# Minibinder variants against a Colletotrichum EthD domain-containing protein

Target sequence: MAYRLLLFLYRKDGITHAEFRDHYEYIHIPLTRELTGSLFPSLHARRYIERSPDGGANVLVGDKSAAGDECDAVVEIAFRDEEAARAFFAATNNGEVEDRLRKDTAHFLDRERMRVVKIGESFETRRDD

Starting binder sequence: MSEAKREVIEAIFRALRLFWKYYDGEEAEYIARIFLKSFAERYKKQFGKADEEFVSGLRKEKDKFVKEVEKINGKKAKVLKRLLDKIIEELKQ

Folding the sequences together gives this model.
């Protein structure tokens, strides 16, 4: 059974949303892939929350006064099973791999605001075409 | 050169500037090598081998960027030139 996580990520103070995205896509992800190899998740989907002209999140429905509090990215990470997930966590929360990854996240990510939750049941409906 | 390929060149050098902002010495070389290897793999997957027009454009931007870095740090510029030359050759194969 697939093991899926949902992450809510906030940019570090003092950088723009574009700088956050560029660092994540061009530096952090390649670094993580290199350091973890075959342990890298079967899916790592970064969904960047669109910004309106004033720099806050582009809120389409709901209280726009909270647009500045919205995260910069919602990320789904999936593993083939729980064993694969535990192997990945063991590899990334230990030794030199952990040190390099933590140093890199410190340049672009606010780890104090980061939330990670386990996705439980997941359902999807698509139009047939 | 297509707009898509031109944007790729811009992205490479935008990312390289991020590396030199946050990393230096051997660490910057390590990160740059990882980025450039990943970039070469992605480029070939999407476009195949780089054609002469793309290679020429990439070399032109490499020469500009290397000259910029030389003004600040000659050792970094030499390393950067070596890495970019290797990736350009990788892209042709």
């Amino acid at each position: 059974m697939a093991y899926r996580l949902l992450l809510f990520l906030y940019r570090k103070d003092g950088i723009t949303h574009a700088e956050f995205r560029d660092h994540y896509e061009y530096i952090h992800i390649p670094l993580t892939r290199e350091l973890t190899g075959s342990l890298f998740p079967s899916l790592h989907a970064r969904r960047y929350i669109e910004r309106s002209p004033d720099g806050g999140a582009n809120v389409l429905v709901g209280d726009k006064s909270a647009a500045g509090d919205e995260c910069d990215a919602v990320v789904e990470i999936a593993f083939r099973d729980e064993e694969a997930a535990r192997a990945f966590f063991a590899a990334t929360n230990n030794g030199e791999v952990e040190d390099r990854l933590r140093k890199d996240t410190a340049h672009f990510l606010d780890r104090e605001r980061m939330r990670v939750v386990k996705i439980g049941e997941s359902f999807e409906t698509r139009r047939d075409d | 050169m297509s707009e898509a390929k031109r944007e790729v060149i811009e992205a490479i050098f935008r990312a390289l500037r991020l590396f030199w902002k946050y990393y230096d010495g051997e660490e910057a070389e390590y990160i740059a090598r990882i980025f450039l290897k990943s970039f070469a793999e992605r480029y070939k997957k999407q476009f195949g081998k780089a054609d002469e027009e793309f290679v020429s454009g990439l070399r032109k931007e490499k020469d500009k960027f290397v000259k910029e870095v030389e003004k600040i740090n000659g050792k970094k510029a030499k390393v950067l030139k070596r890495l970019l030359d290797k990736i350009i050759e990788e892209l042709k194969q």

All structures and binding outcomes here are computed predictions that only experiments could confirm.

## Variant 1: asparagine in place of Ile34

Q: Binder Ile34, in helix 2, rests against the target's Pro30, Leu31 and Glu34. Is asparagine here an improvement over the starting design?

A: No, it is predicted to be a large step backward, and no reliable bound structure emerges. A polar amide probably suits this largely nonpolar patch poorly. The start remains the best design so far, and each variant builds on whichever design holds that place.

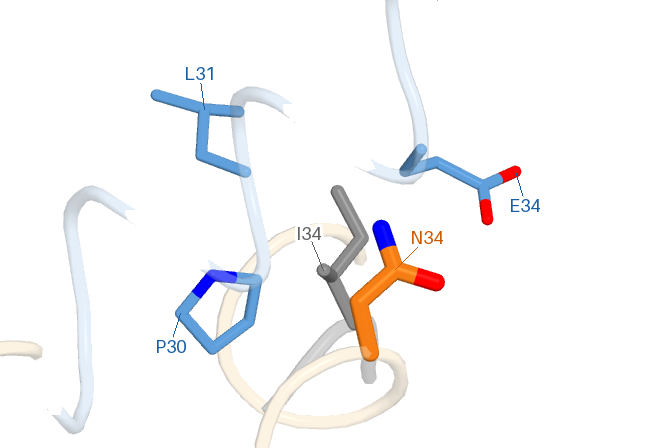
Asparagine (orange) in place of binder Ile34 (gray), with target Pro30, Leu31 and Glu34 in blue. Dashes in these pictures mark polar contacts in a single prediction; the text counts only contacts that most of the models share.

## Variant 2: tyrosine in place of Ala11, tryptophan in place of Glu27

Q: Binder Ala11, in helix 1, touches target Tyr26, while Glu27, in helix 2, forms a salt bridge with target Lys103. What is the verdict on this pair of substitutions?

A: Strongly detrimental, by prediction. The binder cannot be placed with confidence. Crowding or the lost charge pair could be responsible, but this variant cannot separate them.

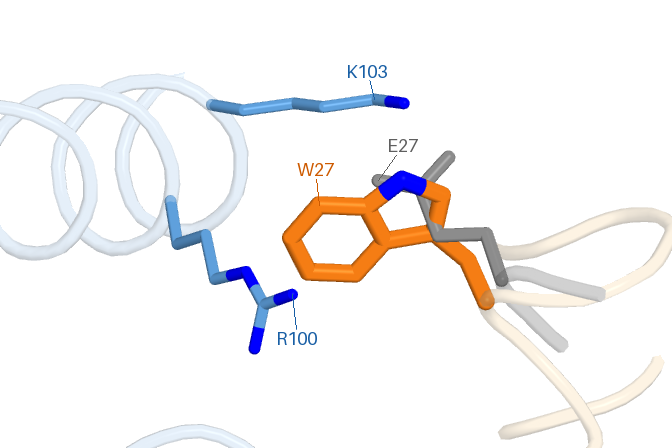
Tryptophan in place of binder Glu27, with target Arg100 and Lys103.

## Variant 3: histidine in place of Ile34

Q: How does predicted affinity change when histidine replaces binder Ile34 against target Pro30, Leu31 and Glu34?

A: It falls steeply, leaving no dependable model of the complex. Like asparagine, the polar ring seems a poor substitute for a branched hydrocarbon.

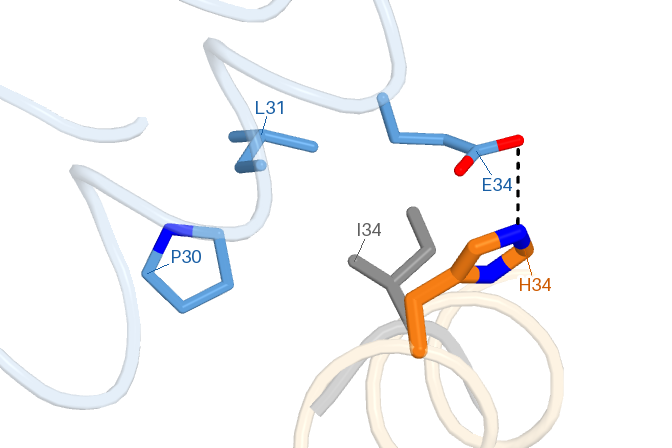
Histidine in place of binder Ile34, with target Pro30, Leu31 and Glu34.

## Variant 4: tryptophan in place of Ile31

Q: Binder Ile31, in helix 2, lies against target Leu31. Does tryptophan improve on the best design so far?

A: No, predicted binding weakens. Tryptophan keeps that contact and also reaches target Arg100, so lost contacts do not explain the result. Its rigid ring may fit awkwardly.

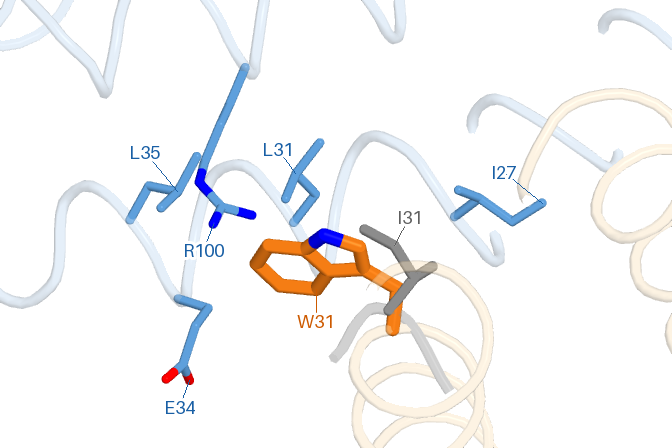
Tryptophan in place of binder Ile31, with target Ile27, Leu31, Glu34, Leu35 and Arg100.

## Variant 5: tyrosine in place of Ala15, methionine in place of Ile34

Q: Binder Ala15, in helix 1, meets target Tyr26, and binder Ile34 covers target Pro30, Leu31 and Glu34. Verdict on changing both?

A: The computed effect is very harmful, with no trustworthy binding arrangement. Tyrosine may be too large, or methionine the wrong shape; neither is isolated.

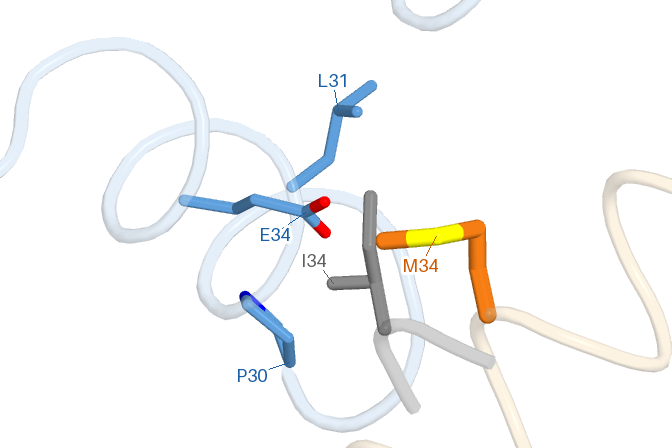
Methionine in place of binder Ile34, with target Pro30, Leu31 and Glu34.

## Variant 6: phenylalanine in place of Ala15

Q: Binder Ala15 sits against target Tyr26. What does phenylalanine do to predicted affinity?

A: Predicted affinity falls, although the ring touches both Tyr26 and Ile27 of the target. A small side chain probably lets the helix sit closer.

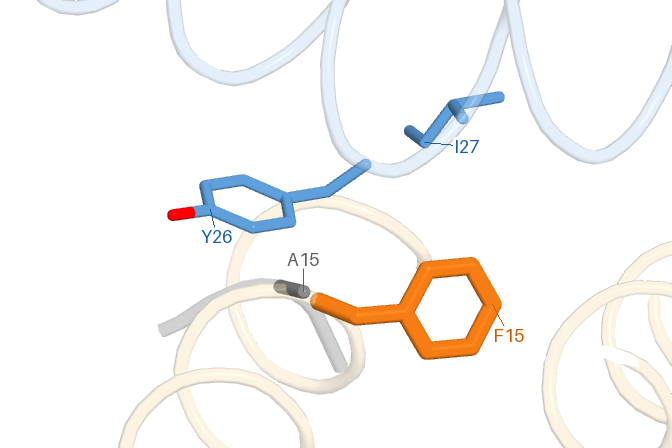
Phenylalanine in place of binder Ala15, with target Tyr26 and Ile27.

## Variant 7: tyrosine in place of Phe19, arginine in place of Tyr23

Q: Binder Phe19, in helix 1, contacts target Ile27. Tyr23, in a binder loop, hydrogen-bonds to target Asp104 and leans on target His107. Is replacing both an improvement?

A: No, it is a major predicted setback, and the docking becomes uncertain. Burying a hydroxyl or losing the loop's ring could each contribute.

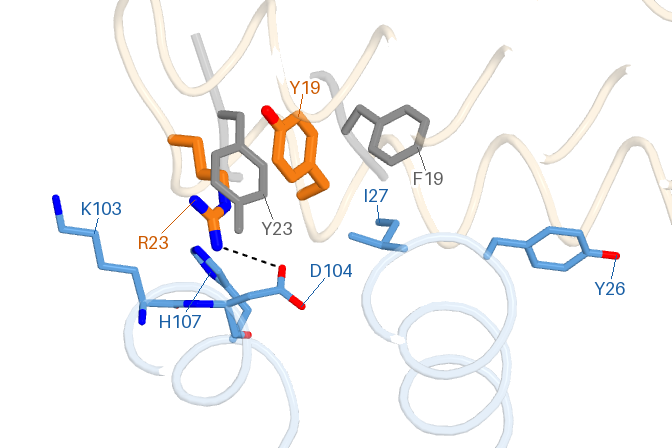
Tyrosine and arginine in place of binder Phe19 and Tyr23, with target Tyr26, Ile27, Lys103, Asp104 and His107.

## Variant 8: valine in place of Tyr30

Q: Binder Tyr30, in helix 2, lies along target Arg100. Verdict on valine?

A: Detrimental to modelled binding. Valine only grazes the arginine, and being short and uncharged it probably has little means of engaging it.

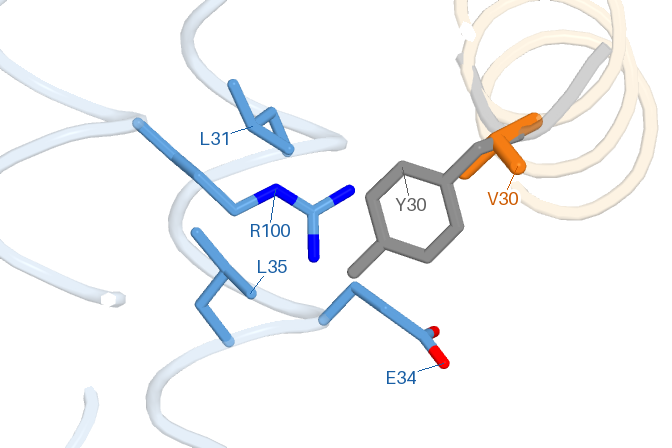
Valine in place of binder Tyr30, with target Leu31, Glu34, Leu35 and Arg100.

## Variant 9: lysine in place of Arg59

Q: Binder Arg59, in helix 3, has no lasting contact with the target. How does predicted affinity respond to lysine?

A: It holds steady. Lysine likewise stays clear of the target and keeps the charge, which probably explains the tolerance. Elsewhere, binder Leu18 loses contact with target Ile27. The substitution is not kept.

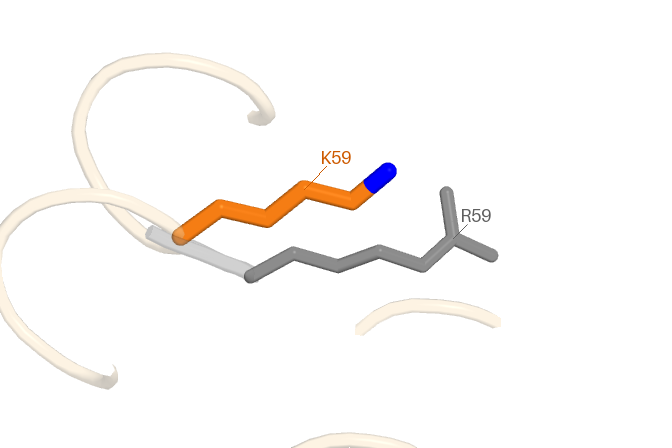
Lysine in place of binder Arg59, with no target residue near enough to draw.

## Variant 10: tryptophan in place of Glu27

Q: Binder Glu27 pairs with target Lys103. Is tryptophan, on its own, an improvement?

A: No, predicted binding is far worse, with no convincing complex. Trading a salt bridge for a bulky neutral ring is the likely cause. This substitution could by itself account for variant 2.

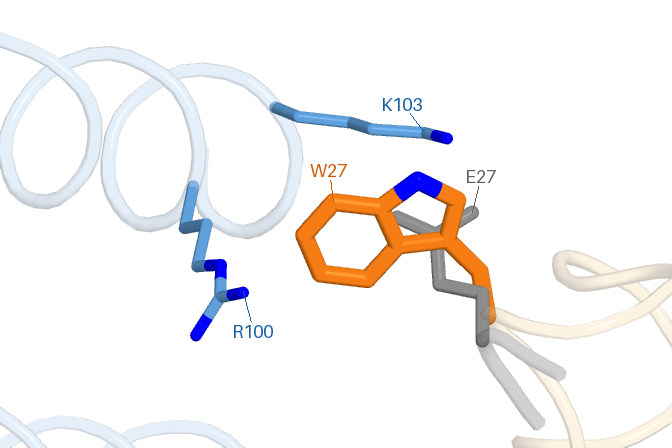
Tryptophan in place of binder Glu27, with target Arg100 and Lys103.

## Variant 11: phenylalanine in place of Ala11, glycine in place of Ile31

Q: Binder Ala11 and Ile31 touch target Tyr26 and Leu31, respectively. Verdict on these substitutions together?

A: Severely detrimental in the prediction, which leaves the binder's position unresolved. Phenylalanine may crowd the interface, while glycine removes packing and may loosen the helix. Their shares are unknown.

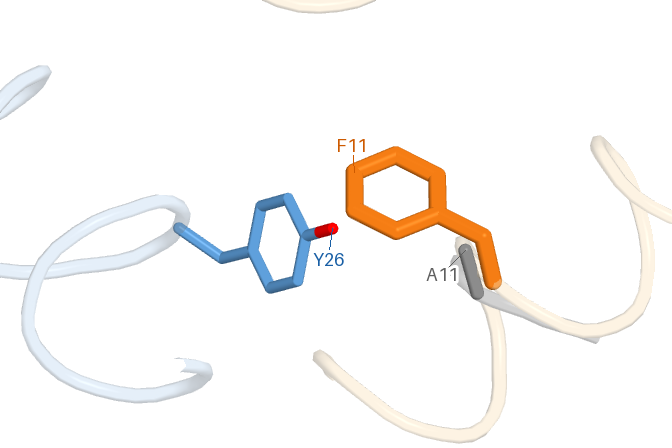
Phenylalanine in place of binder Ala11, with target Tyr26.

## Variant 12: lysine in place of Arg42

Q: Binder Arg42, in helix 2, just brushes target Tyr26 and Pro30. How does lysine change predicted affinity?

A: It stays about level. Lysine makes no consistent contact, suggesting that those glancing touches contribute little. Arginine is retained.

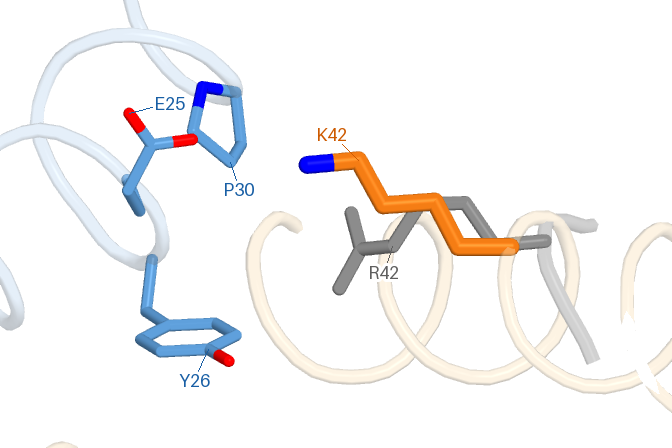
Lysine in place of binder Arg42, with target Glu25, Tyr26 and Pro30.

## Variant 13: isoleucine in place of Lys21

Q: Binder Lys21, in helix 1, makes marginal contact with target Glu19. Does isoleucine improve on the best design so far?

A: No, it is a predicted step backward. Isoleucine finds no stable partner, and binder Leu18 loses contact with target Asp22. The lysine's positive charge may help near these acidic residues even without a salt bridge.

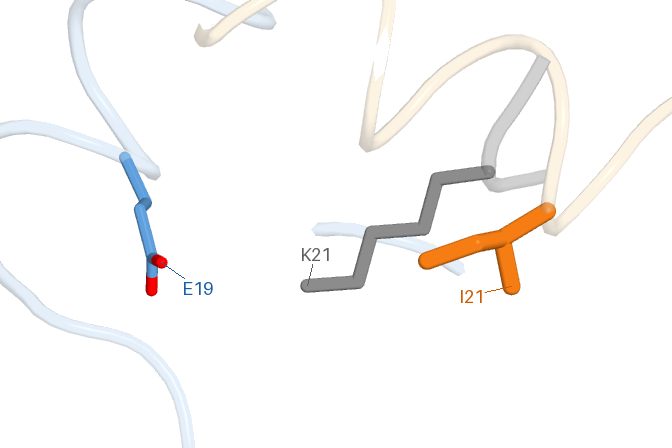
Isoleucine in place of binder Lys21, with target Glu19.

## Variant 14: serine in place of Arg14, tyrosine in place of Lys21

Q: In binder helix 1, Arg14 forms a salt bridge with target Asp22, and Lys21 skims target Glu19. Verdict on replacing both?

A: Detrimental, as computed. Serine scarcely reaches target Glu19 and Asp22, and tyrosine holds no contact. Binder Leu18 trades target Asp22 and Ile27 for Glu19, and binder Ala15 leaves target Tyr26. Binder Tyr23 gains target Lys103, while binder Arg42 hydrogen-bonds to the backbone of target Glu25. These gains apparently cannot offset the lost packing and positive charge.

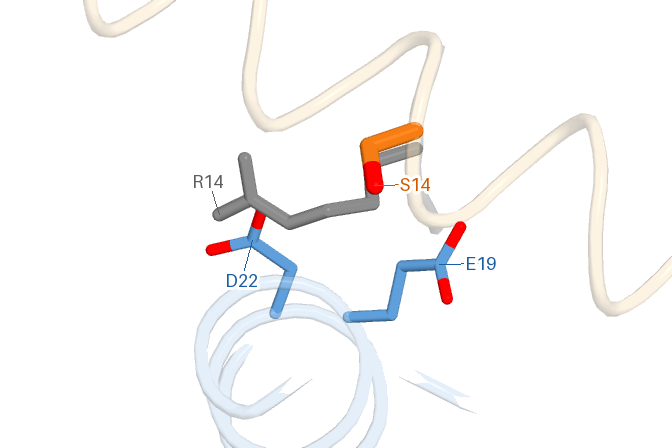
Serine in place of binder Arg14, with target Glu19 and Asp22 and the old binder overlaid on the new pose.

## Variant 15: phenylalanine in place of Ile31

Q: Binder Ile31 contacts target Leu31. What happens to predicted affinity with phenylalanine?

A: It drops sharply, and no credible bound arrangement remains. Since the larger tryptophan does less harm, ring shape seems a better explanation than size alone.

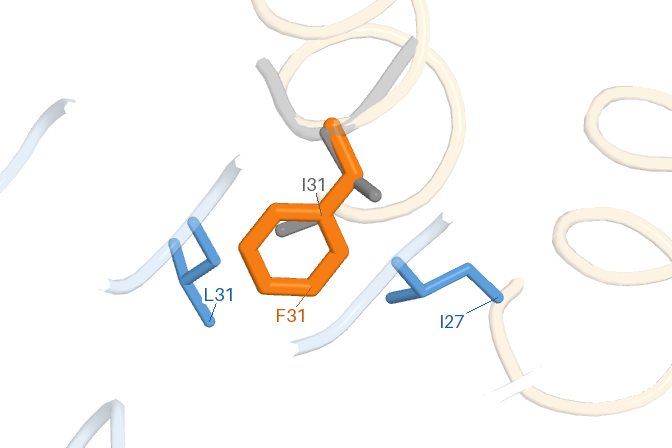
Phenylalanine in place of binder Ile31, with target Ile27 and Leu31.

## Variant 16: histidine in place of Tyr23

Q: Binder Tyr23 hydrogen-bonds to target Asp104 and rests on target His107. Is histidine an improvement?

A: No, it is predicted to be on par. Histidine preserves both interactions and also presses against Asp104, so either polar ring appears to serve. Binder Arg14 gains target Ala18 and Glu19, binder Ala15 shifts from target Tyr26 to Asp22, and binder Leu18 loses target Asp22 and Ile27. Tyrosine stays.

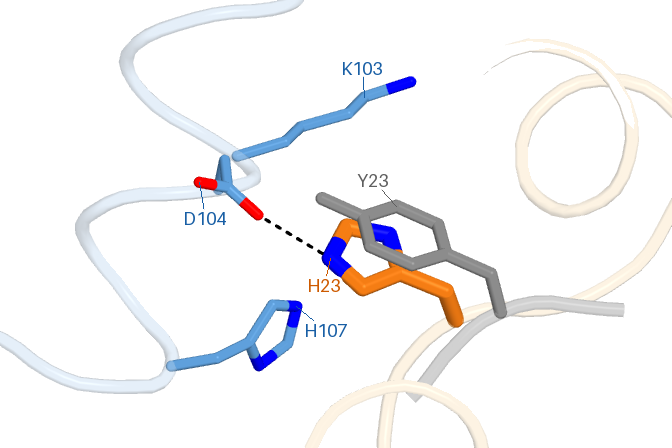
Histidine in place of binder Tyr23, with target Lys103, Asp104 and His107.

## Variant 17: glutamate in place of Tyr30

Q: Binder Tyr30 lies along target Arg100. Verdict on glutamate?

A: Beneficial for predicted binding. Glutamate forms a salt bridge with the arginine, probably engaging it better than tyrosine's ring or valine's short side chain can. This becomes the best design so far, and Glu30 is carried forward.

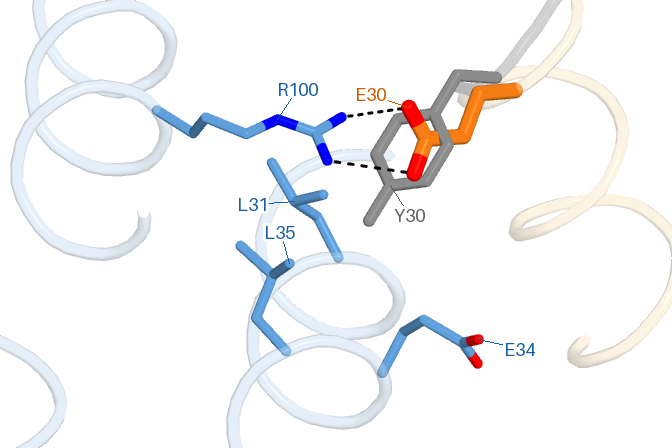
Glutamate in place of binder Tyr30, with target Leu31, Glu34, Leu35 and Arg100.

## Variant 18: isoleucine in place of Phe19, methionine in place of Ile31

Q: Binder Phe19 and Ile31 meet target Ile27 and Leu31, respectively. How does predicted affinity change with both substitutions?

A: It rises greatly. Each new side chain keeps the same partner, while binder Tyr22 gains a hydrogen bond to the backbone of target His107 and binder Glu41 a salt bridge with target Arg33. A smaller residue paired with a more flexible one may seat the helices better, though neither can be credited alone. Both join the best design so far.

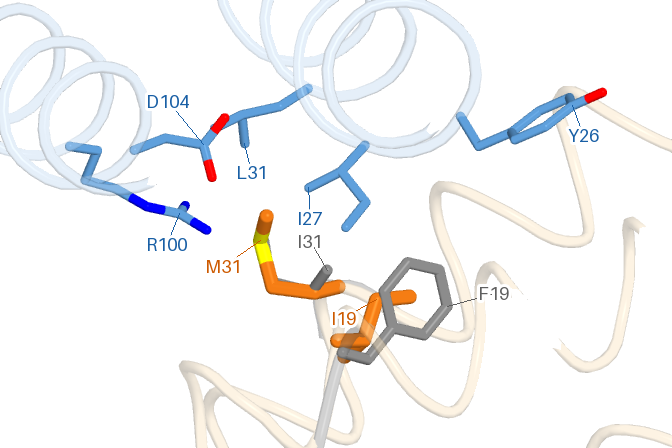
Isoleucine and methionine in place of binder Phe19 and Ile31, with target Tyr26, Ile27, Leu31, Arg100 and Asp104.

## Variant 19: serine in place of Ala11

Q: Binder Ala11 touches target Tyr26. Is serine an improvement over the best design so far?

A: No, predicted binding is about the same. Serine keeps the contact, presumably because it is nearly as small. Alanine is retained.

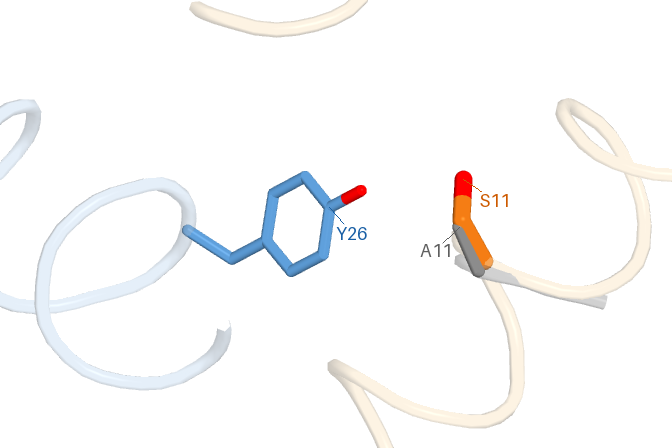
Serine in place of binder Ala11, with target Tyr26.

## Isoleucine, glutamate and methionine in place of Phe19, Tyr30 and Ile31

The best design overall is variant 18, which carries Ile19, Glu30 and Met31. It has a confidently modelled interface and is predicted to bind far better than the start.

Final binder sequence: MSEAKREVIEAIFRALRLIWKYYDGEEAEEMARIFLKSFAERYKKQFGKADEEFVSGLRKEKDKFVKEVEKINGKKAKVLKRLLDKIIEELKQ

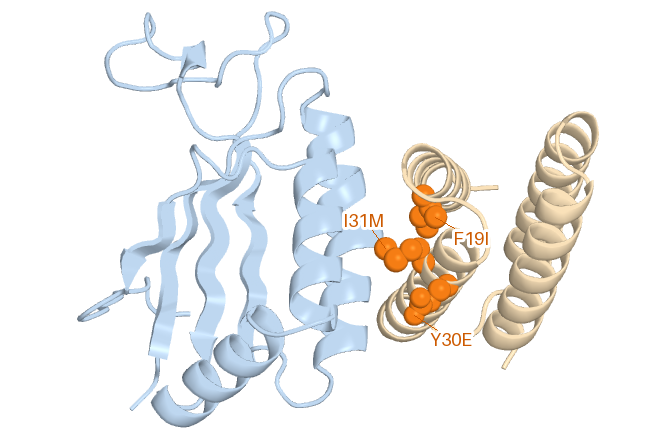
The final complex, with the target pale blue, the binder pale orange and the substituted side chains as orange spheres.

The predictions favor a closely fitting nonpolar centre, with binder Leu18 and Ile19 on target Ile27, Met31 on target Leu31, and Ile34 across target Pro30 and Leu31. Around target Tyr26, they favor small residues at binder positions 11 and 15, alongside Phe35. Binder position 23 suits a ring that can hydrogen-bond to target Asp104, next to binder Tyr22 on target His107.

Around this centre, the predictions favor complementary charges: binder Glu27 and Glu30 opposite target Lys103 and Arg100, and binder Arg14 and Lys21 near target Asp22 and Glu19. Binder Lys37, Glu41 and Arg42 also pair with target Glu34, Arg33 and Glu25 in the final model, though the value of those bridges is untested.

On the binder, the predictions argue against polar residues at 34, aromatic rings at 15 or 31, tryptophan at 27, valine at 30, and stripping positive charge from the target-facing side of helix 1.